# Reading an antibody interface on a tail terminator protein

The surface this antibody Fv covers on the tail terminator runs from one face of a helix, across neighbouring strands and a short loop, to the end of the target sequence. The light chain (LC) lies over the helix, and the heavy chain (HC) lies mainly over the strands.

Target sequence: MNYFGESPAAQPVLVAVLKAGFAQRGDAAHVGTKFKEGRCVRISRTSGDDTFATDTAGFLFECYDPSEAEAERLAIRVDRILKEARGQLFAGGYITGWSKTSGPVNFPDPATNLPRFQLTGDVTLLIR

Starting design: VH: QITLKESGPTLVKPTQTLTLTCTFSGFSLSDIGVAISWIRQPPGKALEWLASIDFFDNNRYNPSLKSRLTVTKDTSKNQVVLTMTNMDPVDTATYYCARMYATADDYWGQGTLVTVSS VL: DIQMTQSPSSLSTSVGDRVTITCRASQDIWKYVAWYQQKPGKAPKLLIYDASKLQSGVASRFSGSGSGTDFTFTISSLQPEDVATYFCQQGFLPPYTFGQGTKLEIK

Here is the predicted structure of the unmutated complex.
């Protein structure tokens, strides 16, 4: 939830970084803030702190694939892309740090009946 | 005052390599969030983004032209150089360099018309 | 690549009229659209960035709105000097693609 009526700067940067990283690897995974059936990474903020001054933001990555093994590989790929993203400019921002705090964890989604692996972590950004 | 200016040949023969230099002032390519973009416009047609280079040396290229494009910079001279190989008459266009700040090209050079013909 | 579909391709209207031009992105680009004015023989000039923010030195009759995939550029009261071609561009993910342009004329 965005209490200030603005999209958080970290979300579009993360979406762009993951989209670019998947394209570089020939991965057709969808990346966004909403679930999409099939192979998909859904990105959500894990903290309720939407302060304008923070350079660090917490995120949840939900990695889906019809194959459980591929959902796990997708989660591992997300972690790798984020570890390698330092210094890349997307959507007006640079990732300067990524610190995984949990996962990948096998956490099936009963609402979709799709395999899902989750990871969380903190992203540090330089924006402007 | 921020300015950019394109320089290089205005006539190129098919198969030759085009080299254009963007010389700019009033800012540095070492400034955070700054990139130089190359954009072209065929006469009477839409703008086409070609390439960029930023303060972290992230070179980016339009995928449809990637094998033909190279961009380099000389920060001490405030210059960026675009090289485009194997020119063809369909590449006839006005070529612009522009400063990209964050997400938009906020300052543009005047452009240089490059004609590709025999 | 993200396609930007701009509409209409041309527009003829009267001084003082409200002008509306739209761009649709082929995928979510959040707010990262810019609008440019280009007069014949001149380089483009940035008018609006981040969908709705007015560039310094640009007249207040120009405005922009939208997010996600659907974006609108508006001239609240058309002036004679606004005869130009207008372009949108997405700044979210390279290649940073442009719309095909809208040629604006006075009737």
């Amino acid at each position: 939830m965005n209490y200030f009526g603005e999209s958080p700067a970290a979300q579009p940067v993360l979406v762009a970084v993951l989209k670019a990283g998947f394209a570089q690897r020939g991965d057709a995974a969808h990346v966004g803030t909403k679930f999409k059936e099939g192979r998909c990474v859904r990105i959500s903020r894990t903290s309720g702190d939407d302060t304008f001054a923070t350079d660090t933001a917490g995120f949840l990555f939900e990695c889906y694939d019809p194959s459980e093994a591929e959902a796990e590989r997708l989660a591992i790929r997300v972690d790798r892309i984020l570890k390698e993203a330092r210094g890349q400019l997307f959507a007006g921002g640079y990732i300067t740090g990524w610190s995984k705090t949990s996962g990948p964890v096998n956490f099936p989604d009963p609402a979709t009946n799709l395999p899902r692996f989750q990871l969380t972590g903190d992203v540090t950004l330089l924006i402007r | 005052q921020i300015t950019l200016k394109e320089s290089g040949p205005t006539l190129v023969k098919p198969t030759q390599t085009l080299t254009l230099t963007c010389t700019f002032s009033g800012f540095s390519l070492s400034d955070i969030g700054v990139a130089i973009s190359w954009i072209r416009q065929p006469p009477g047609k839409a703008l086409e983004w070609l390439a960029s280079i930023d303060f972290f040396d992230n070179n980016r290229y339009n995928p449809s032209l990637k094998s033909r494009l190279t961009v380099t910079k000389d920060t001490s001279k405030n210059q960026v150089v675009l090289t485009m190989t194997n020119m063809d008459p369909v590449d006839t266009a006005t070529y612009y360099c522009a400063r990209m700040y964050a997400t938009a090209d906020d300052y543009w050079g005047q452009g240089t018309l490059v004609t590709v013909s025999s | 690549d993200i396609q930007m579909t701009q509409s209409p391709s041309s527009l003829s209207t009267s001084v003082g009229d409200r002008v509306t031009i739209t761009c649709r992105a082929s995928q979510d680009i959040w707010k990262y659209v810019a609008w440019y004015q280009q007069k014949p023989g001149k380089a483009p000039k940035l008018l609006i960035y981040d969908a709705s923010k007015l560039q310094s030195g640009v007249a207040s009759r120009f405005s922009g709105s939208g997010s996600g995939t659907d974006f609108t550029f508006t001239i609240s009261s058309l002036q004679p000097e606004d005869v130009a071609t207008y372009f949108c561009q997405q700044g979210f993910l390279p290649p940073y693609t442009f719309g095909q342009g809208t040629k604006l004329e006075i009737k």

All structures and changes in binding here come from computation, not measurement. Numbering is sequential along each chain rather than by an antibody scheme. Antibody residues carry HC or LC, and unprefixed residues belong to the target. Each design is made from the best design so far and compared with it.

## 1. HC G33->L

Variant HC G33->L is predicted to behave as an improved binder. The glycine, in CDR-H1, only grazes Y94, whereas leucine reaches R128. Nearby, HC I32 picks up Y94 as HC F55 lets go of it. Arginine has a long aliphatic stem, so the gain plausibly comes from giving it a nonpolar neighbour. The leucine is carried forward.

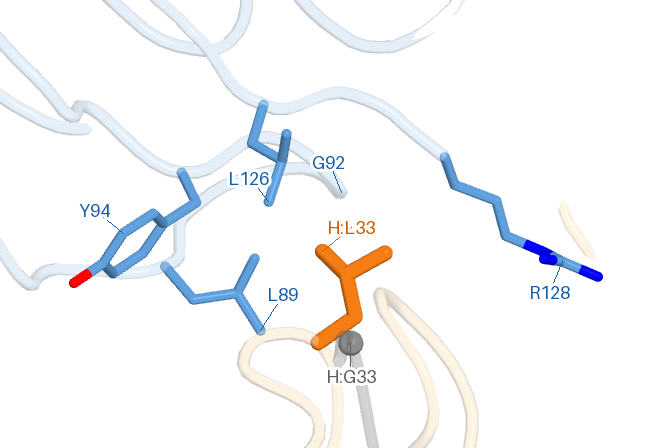
HC G33->L, with the old residue in gray, the new one in orange, and target L89, G92, Y94, L126 and R128 in blue. In every panel, a dashed line is a polar contact in that particular model; some don't hold up in repeat predictions, and the text doesn't count them.

## 2. LC W30->L

Against the target, LC W30->L makes for a far worse predicted binder. The CDR-L1 tryptophan lies against P12 and V15 on the helix. The leucine variant cannot be placed reliably, so its contacts are unknown, but a smaller, branched side chain probably cannot cover the helix as a broad ring does. Tryptophan stays.

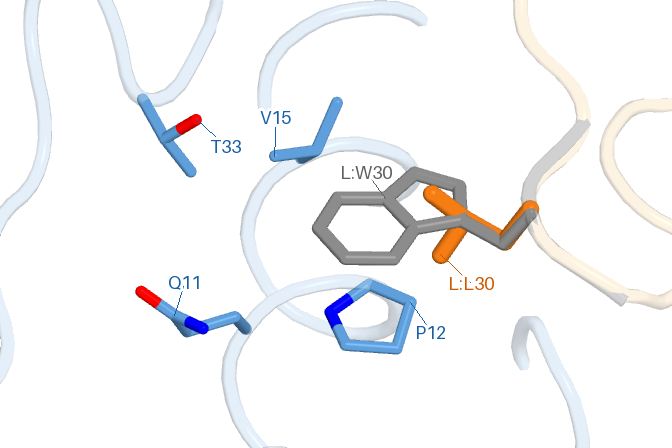
LC W30->L, laid onto the earlier design's pose, with target Q11, P12, V15 and T33.

## 3. HC R60->G and HC Y101->G

Our model suggests that HC R60->G with HC Y101->G severely hinders recognition of the target. HC R60, in CDR-H2, hydrogen-bonds to the L89 backbone and rests against F90; glycine keeps neither contact. In CDR-H3, HC Y101 only brushes R128, and its replacement only brushes L89. HC I32 also loses Y94. The arginine looks like the larger loss, though the pair does not isolate it. Neither mutation is kept.

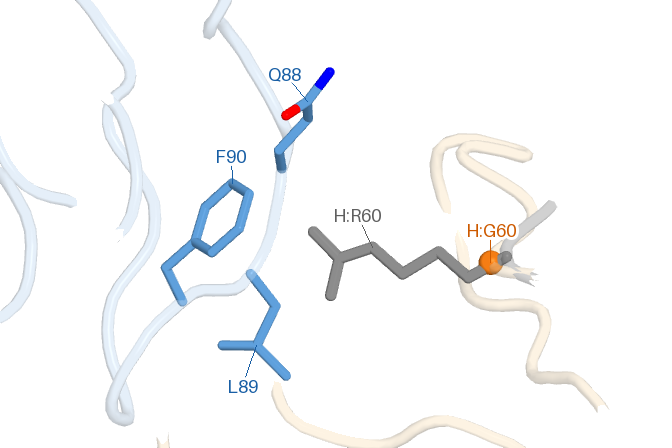
HC R60->G beside target Q88, L89 and F90.

## 4. HC L33->N

What HC L33->N does to predicted binding is weaken it. Leucine's packing against R128 dwindles to a marginal touch. Asparagine is similar in size but polar, which suggests that this position needs nonpolar surface as well as bulk. Leucine stays.

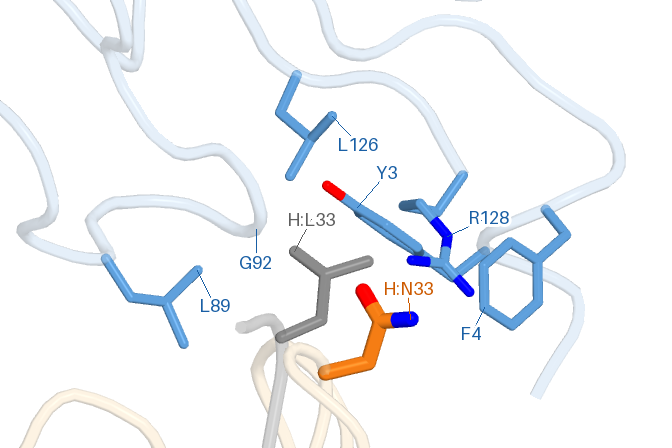
HC L33->N among target Y3, F4, L89, G92, L126 and R128.

## 5. LC L93->E

Variant LC L93->E behaves in the calculation as a badly compromised binder. This CDR-L3 leucine bridges helix and strand, touching A16, K19 and F90. Glutamate forms a salt bridge with K19 but gives up that packing, and LC F92 loses V15. Apparently the ion pair cannot repay the lost hydrophobic contact and the cost of taking water off a carboxylate. The mutation is dropped.

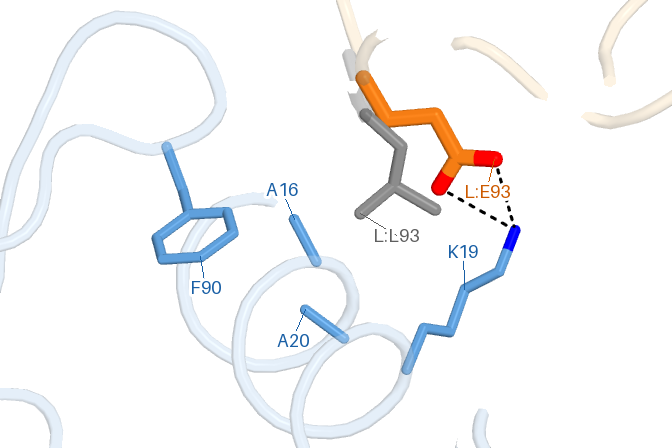
LC L93->E with target A16, K19, A20 and F90.

## 6. HC M100->W

HC M100->W is expected to make for a better binder against this target. The CDR-H3 methionine has no persistent target contact, and tryptophan just skims L89. Meanwhile, packing is lost between HC L33 and R128 and between HC T103 and A91. These contacts do not explain the gain. This becomes the best design so far.

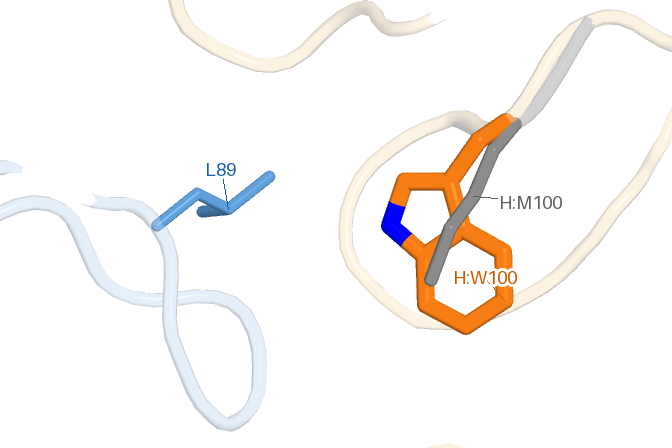
HC M100->W near target L89.

## 7. HC T103->L

The model suggests that HC T103->L hinders recognition. In the best design so far, this CDR-H3 threonine hydrogen-bonds to R128. Leucine instead presses against G92 and R128. Either the missing hydroxyl or the added bulk could be responsible, and threonine is retained.

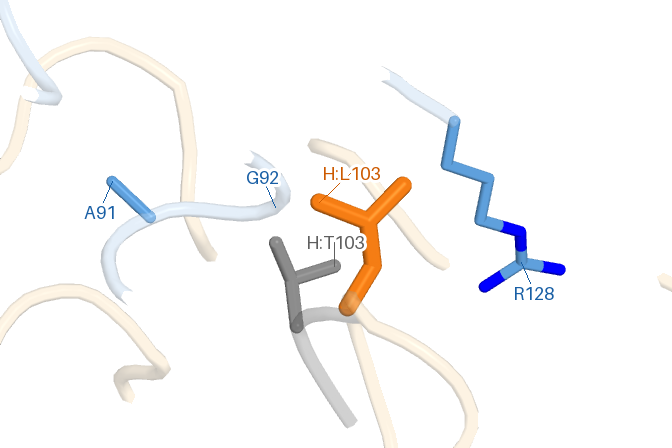
HC T103->L beside target A91, G92 and R128.

## 8. HC I32->V and HC F56->K

Together, HC I32->V and HC F56->K strengthen predicted binding. In CDR-H1, valine keeps isoleucine's contact with Y94 but not with L126. In CDR-H2, lysine keeps phenylalanine's contact with Y94 but not with G87. HC L33 regains R128, while LC L93 loses F90.

Lysine can lay its methylenes along a ring and leave its charge in water, which may suit this spot, but neither mutation can be credited alone. Both are carried forward.

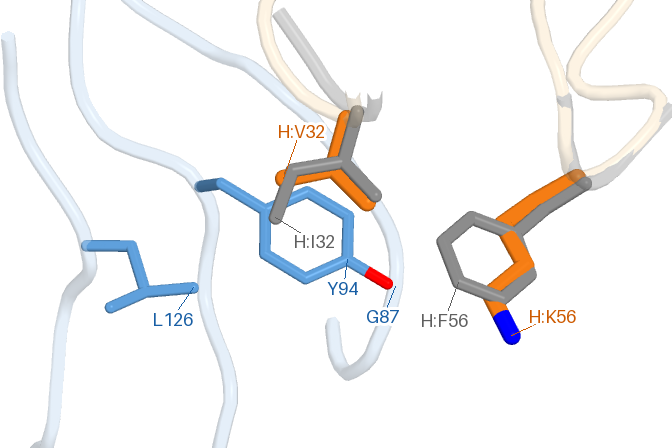
HC I32->V and HC F56->K around target G87, Y94 and L126.

## 9. HC N58->I and HC T103->S

The variant with HC N58->I and HC T103->S is modelled as a compromised binder. HC N58, in CDR-H2, hydrogen-bonds to the G87 backbone; isoleucine has no polar side-chain group and scarcely reaches G87 and Q88. Serine loses threonine's bond to R128 and only grazes G92 and R128.

Packing also rearranges: HC L33 gains I127, HC F55 gains Y94 as HC V32 loses it, and LC L93 trades A20 for F90. Either lost hydrogen bond could underlie the decline, and the pair is set aside.

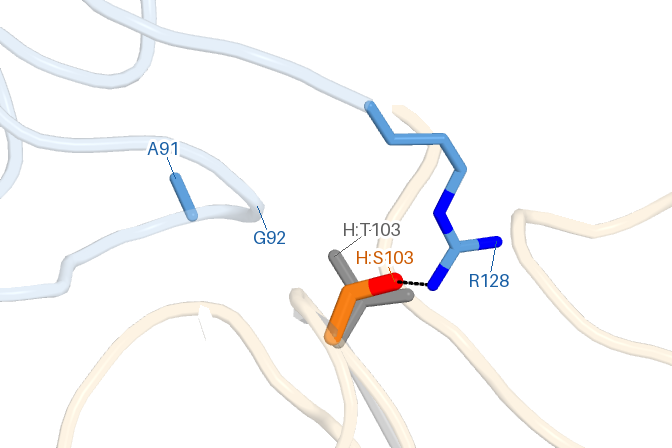
HC T103->S, one of the paired mutations, with target A91, G92 and R128.

## 10. HC T103->S

On its own, HC T103->S makes for an essentially unchanged binder in the prediction. Serine again loses the hydrogen bond and sits at the fringe of G92 and R128, so that bond seems dispensable. This points to HC N58->I as the likely liability in design 9, and to leucine's bulk or nonpolar character in design 7. With nothing gained, threonine stays.

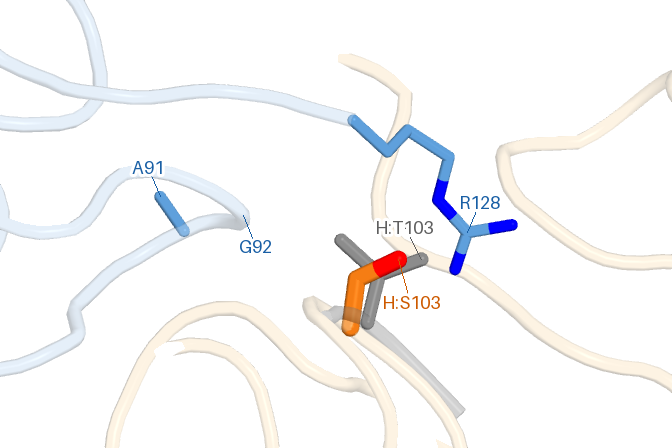
HC T103->S alone, with target A91, G92 and R128.

## 11. HC V32->R and HC L33->G

Our model suggests that combining HC V32->R and HC L33->G impairs recognition. Arginine lies against L126 where valine met Y94, and glycine gives up R128 for a faint touch on L89.

The antibody also shifts on the target. HC Y101 moves from R128 to M1 and Y3, HC F55 gains Y94, and R128 loses both its bond to HC T103 and its packing with LC Y49. The loosening around R128 fits the earlier preference for HC L33, although the new arginine may contribute. Neither mutation is kept.

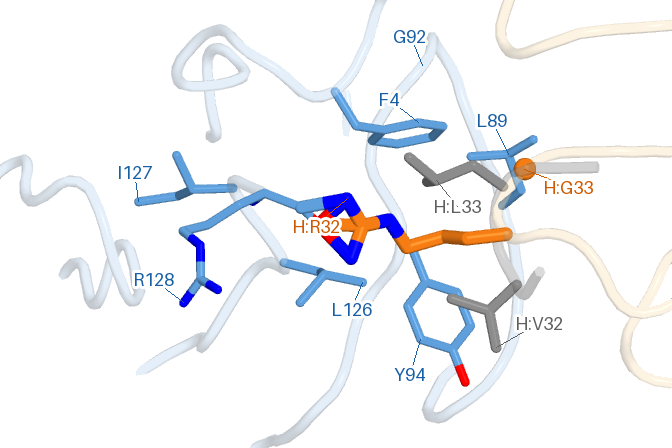
HC V32->R and HC L33->G with target F4, L89, G92, Y94, L126, I127 and R128.

## 12. LC W30->Y

What LC W30->Y does to computed binding is leave it about as it is. Tyrosine covers P12 and V15, as tryptophan does. Set beside the leucine result, this suggests that the helix needs a flat aromatic face, not necessarily an indole. The best design so far keeps tryptophan.

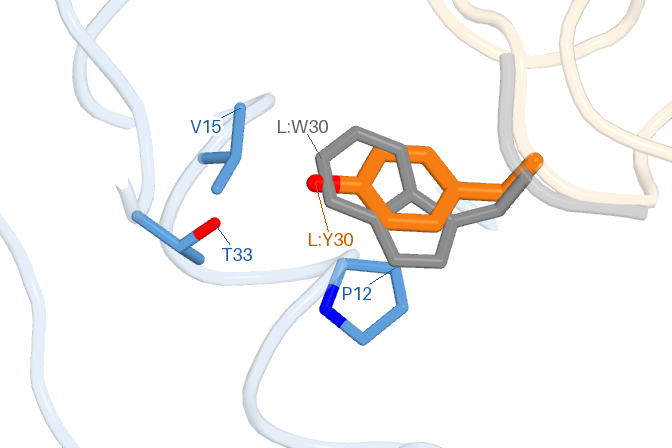
LC W30->Y with target P12, V15 and T33.

## 13. LC Y49->A and LC D50->S

The variant carrying LC Y49->A and LC D50->S is predicted to behave as a poorer binder. LC Y49, a framework residue, leans on R128, while LC D50 in CDR-L2 forms a salt bridge with it. Neither replacement holds a target contact, and the HC T103 bond to R128 goes too. Stripping partners from this arginine probably explains the decline, though the roles of ring and charge cannot be separated. Both original residues stay.

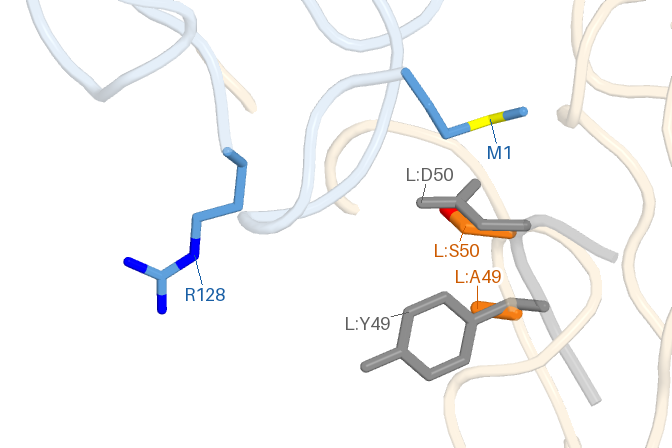
LC Y49->A and LC D50->S with target M1 and R128.

## 14. LC Y32->F

Against the target, LC Y32->F makes for a predicted binder of about equal strength. The CDR-L1 tyrosine sits against P12 and A91 and hydrogen-bonds to the A91 backbone. Phenylalanine keeps the packing without the bond, so the hydroxyl appears to add little. The mutation is not adopted.

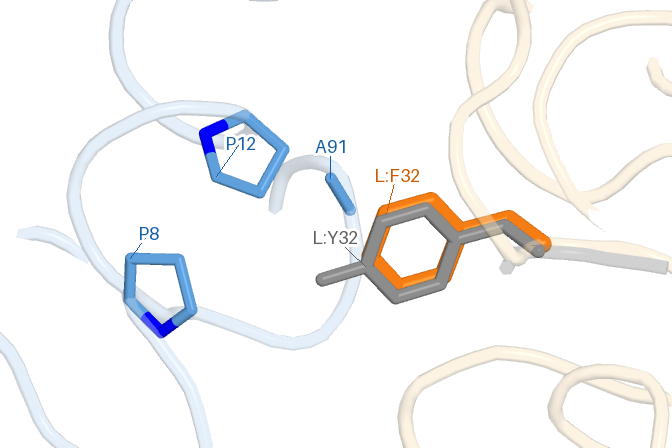
LC Y32->F with target P8, P12 and A91.

## What this target wants from a binder

The best design overall is design 8, which carries HC I32->V, HC G33->L, HC F56->K and HC M100->W. It is predicted to bind far better than the starting design.

Final design: VH: QITLKESGPTLVKPTQTLTLTCTFSGFSLSDVLVAISWIRQPPGKALEWLASIDFKDNNRYNPSLKSRLTVTKDTSKNQVVLTMTNMDPVDTATYYCARWYATADDYWGQGTLVTVSS VL: DIQMTQSPSSLSTSVGDRVTITCRASQDIWKYVAWYQQKPGKAPKLLIYDASKLQSGVASRFSGSGSGTDFTFTISSLQPEDVATYFCQQGFLPPYTFGQGTKLEIK

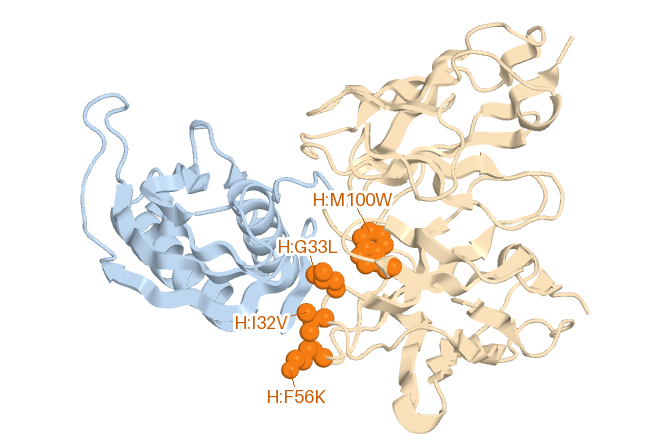
The final complex, with the target in pale blue, the binder in pale orange, and side chains that differ from the start as orange spheres.

Over the helix, the predictions favor hydrophobic cover: tryptophan or tyrosine at LC 30 against P12 and V15, and leucine at LC 93 against A16 and K19. Tyrosine and phenylalanine serve about equally at LC 32. LC F92 and the hydrogen bond from LC Q27 to K19 complete this patch, though neither is varied.

Along the strands, they favor polar side chains that reach the target backbone, HC N58 at G87 and HC R60 at L89, both inferred from paired mutations. HC V32 and HC K56 are favored together beside Y94. Around R128, they favor nonpolar HC L33, the ring and negative charge of LC Y49 and LC D50, and a small threonine or serine at HC 103. Tryptophan is preferred to methionine at HC 100 despite little direct contact.

The predictions argue most strongly against leucine at LC 30, glutamate at LC 93, and glycines at HC 60 and HC 101 together. They also disfavor glycine or asparagine at HC 33, leucine at HC 103, probably isoleucine at HC 58, and trimming away the light-chain partners of R128.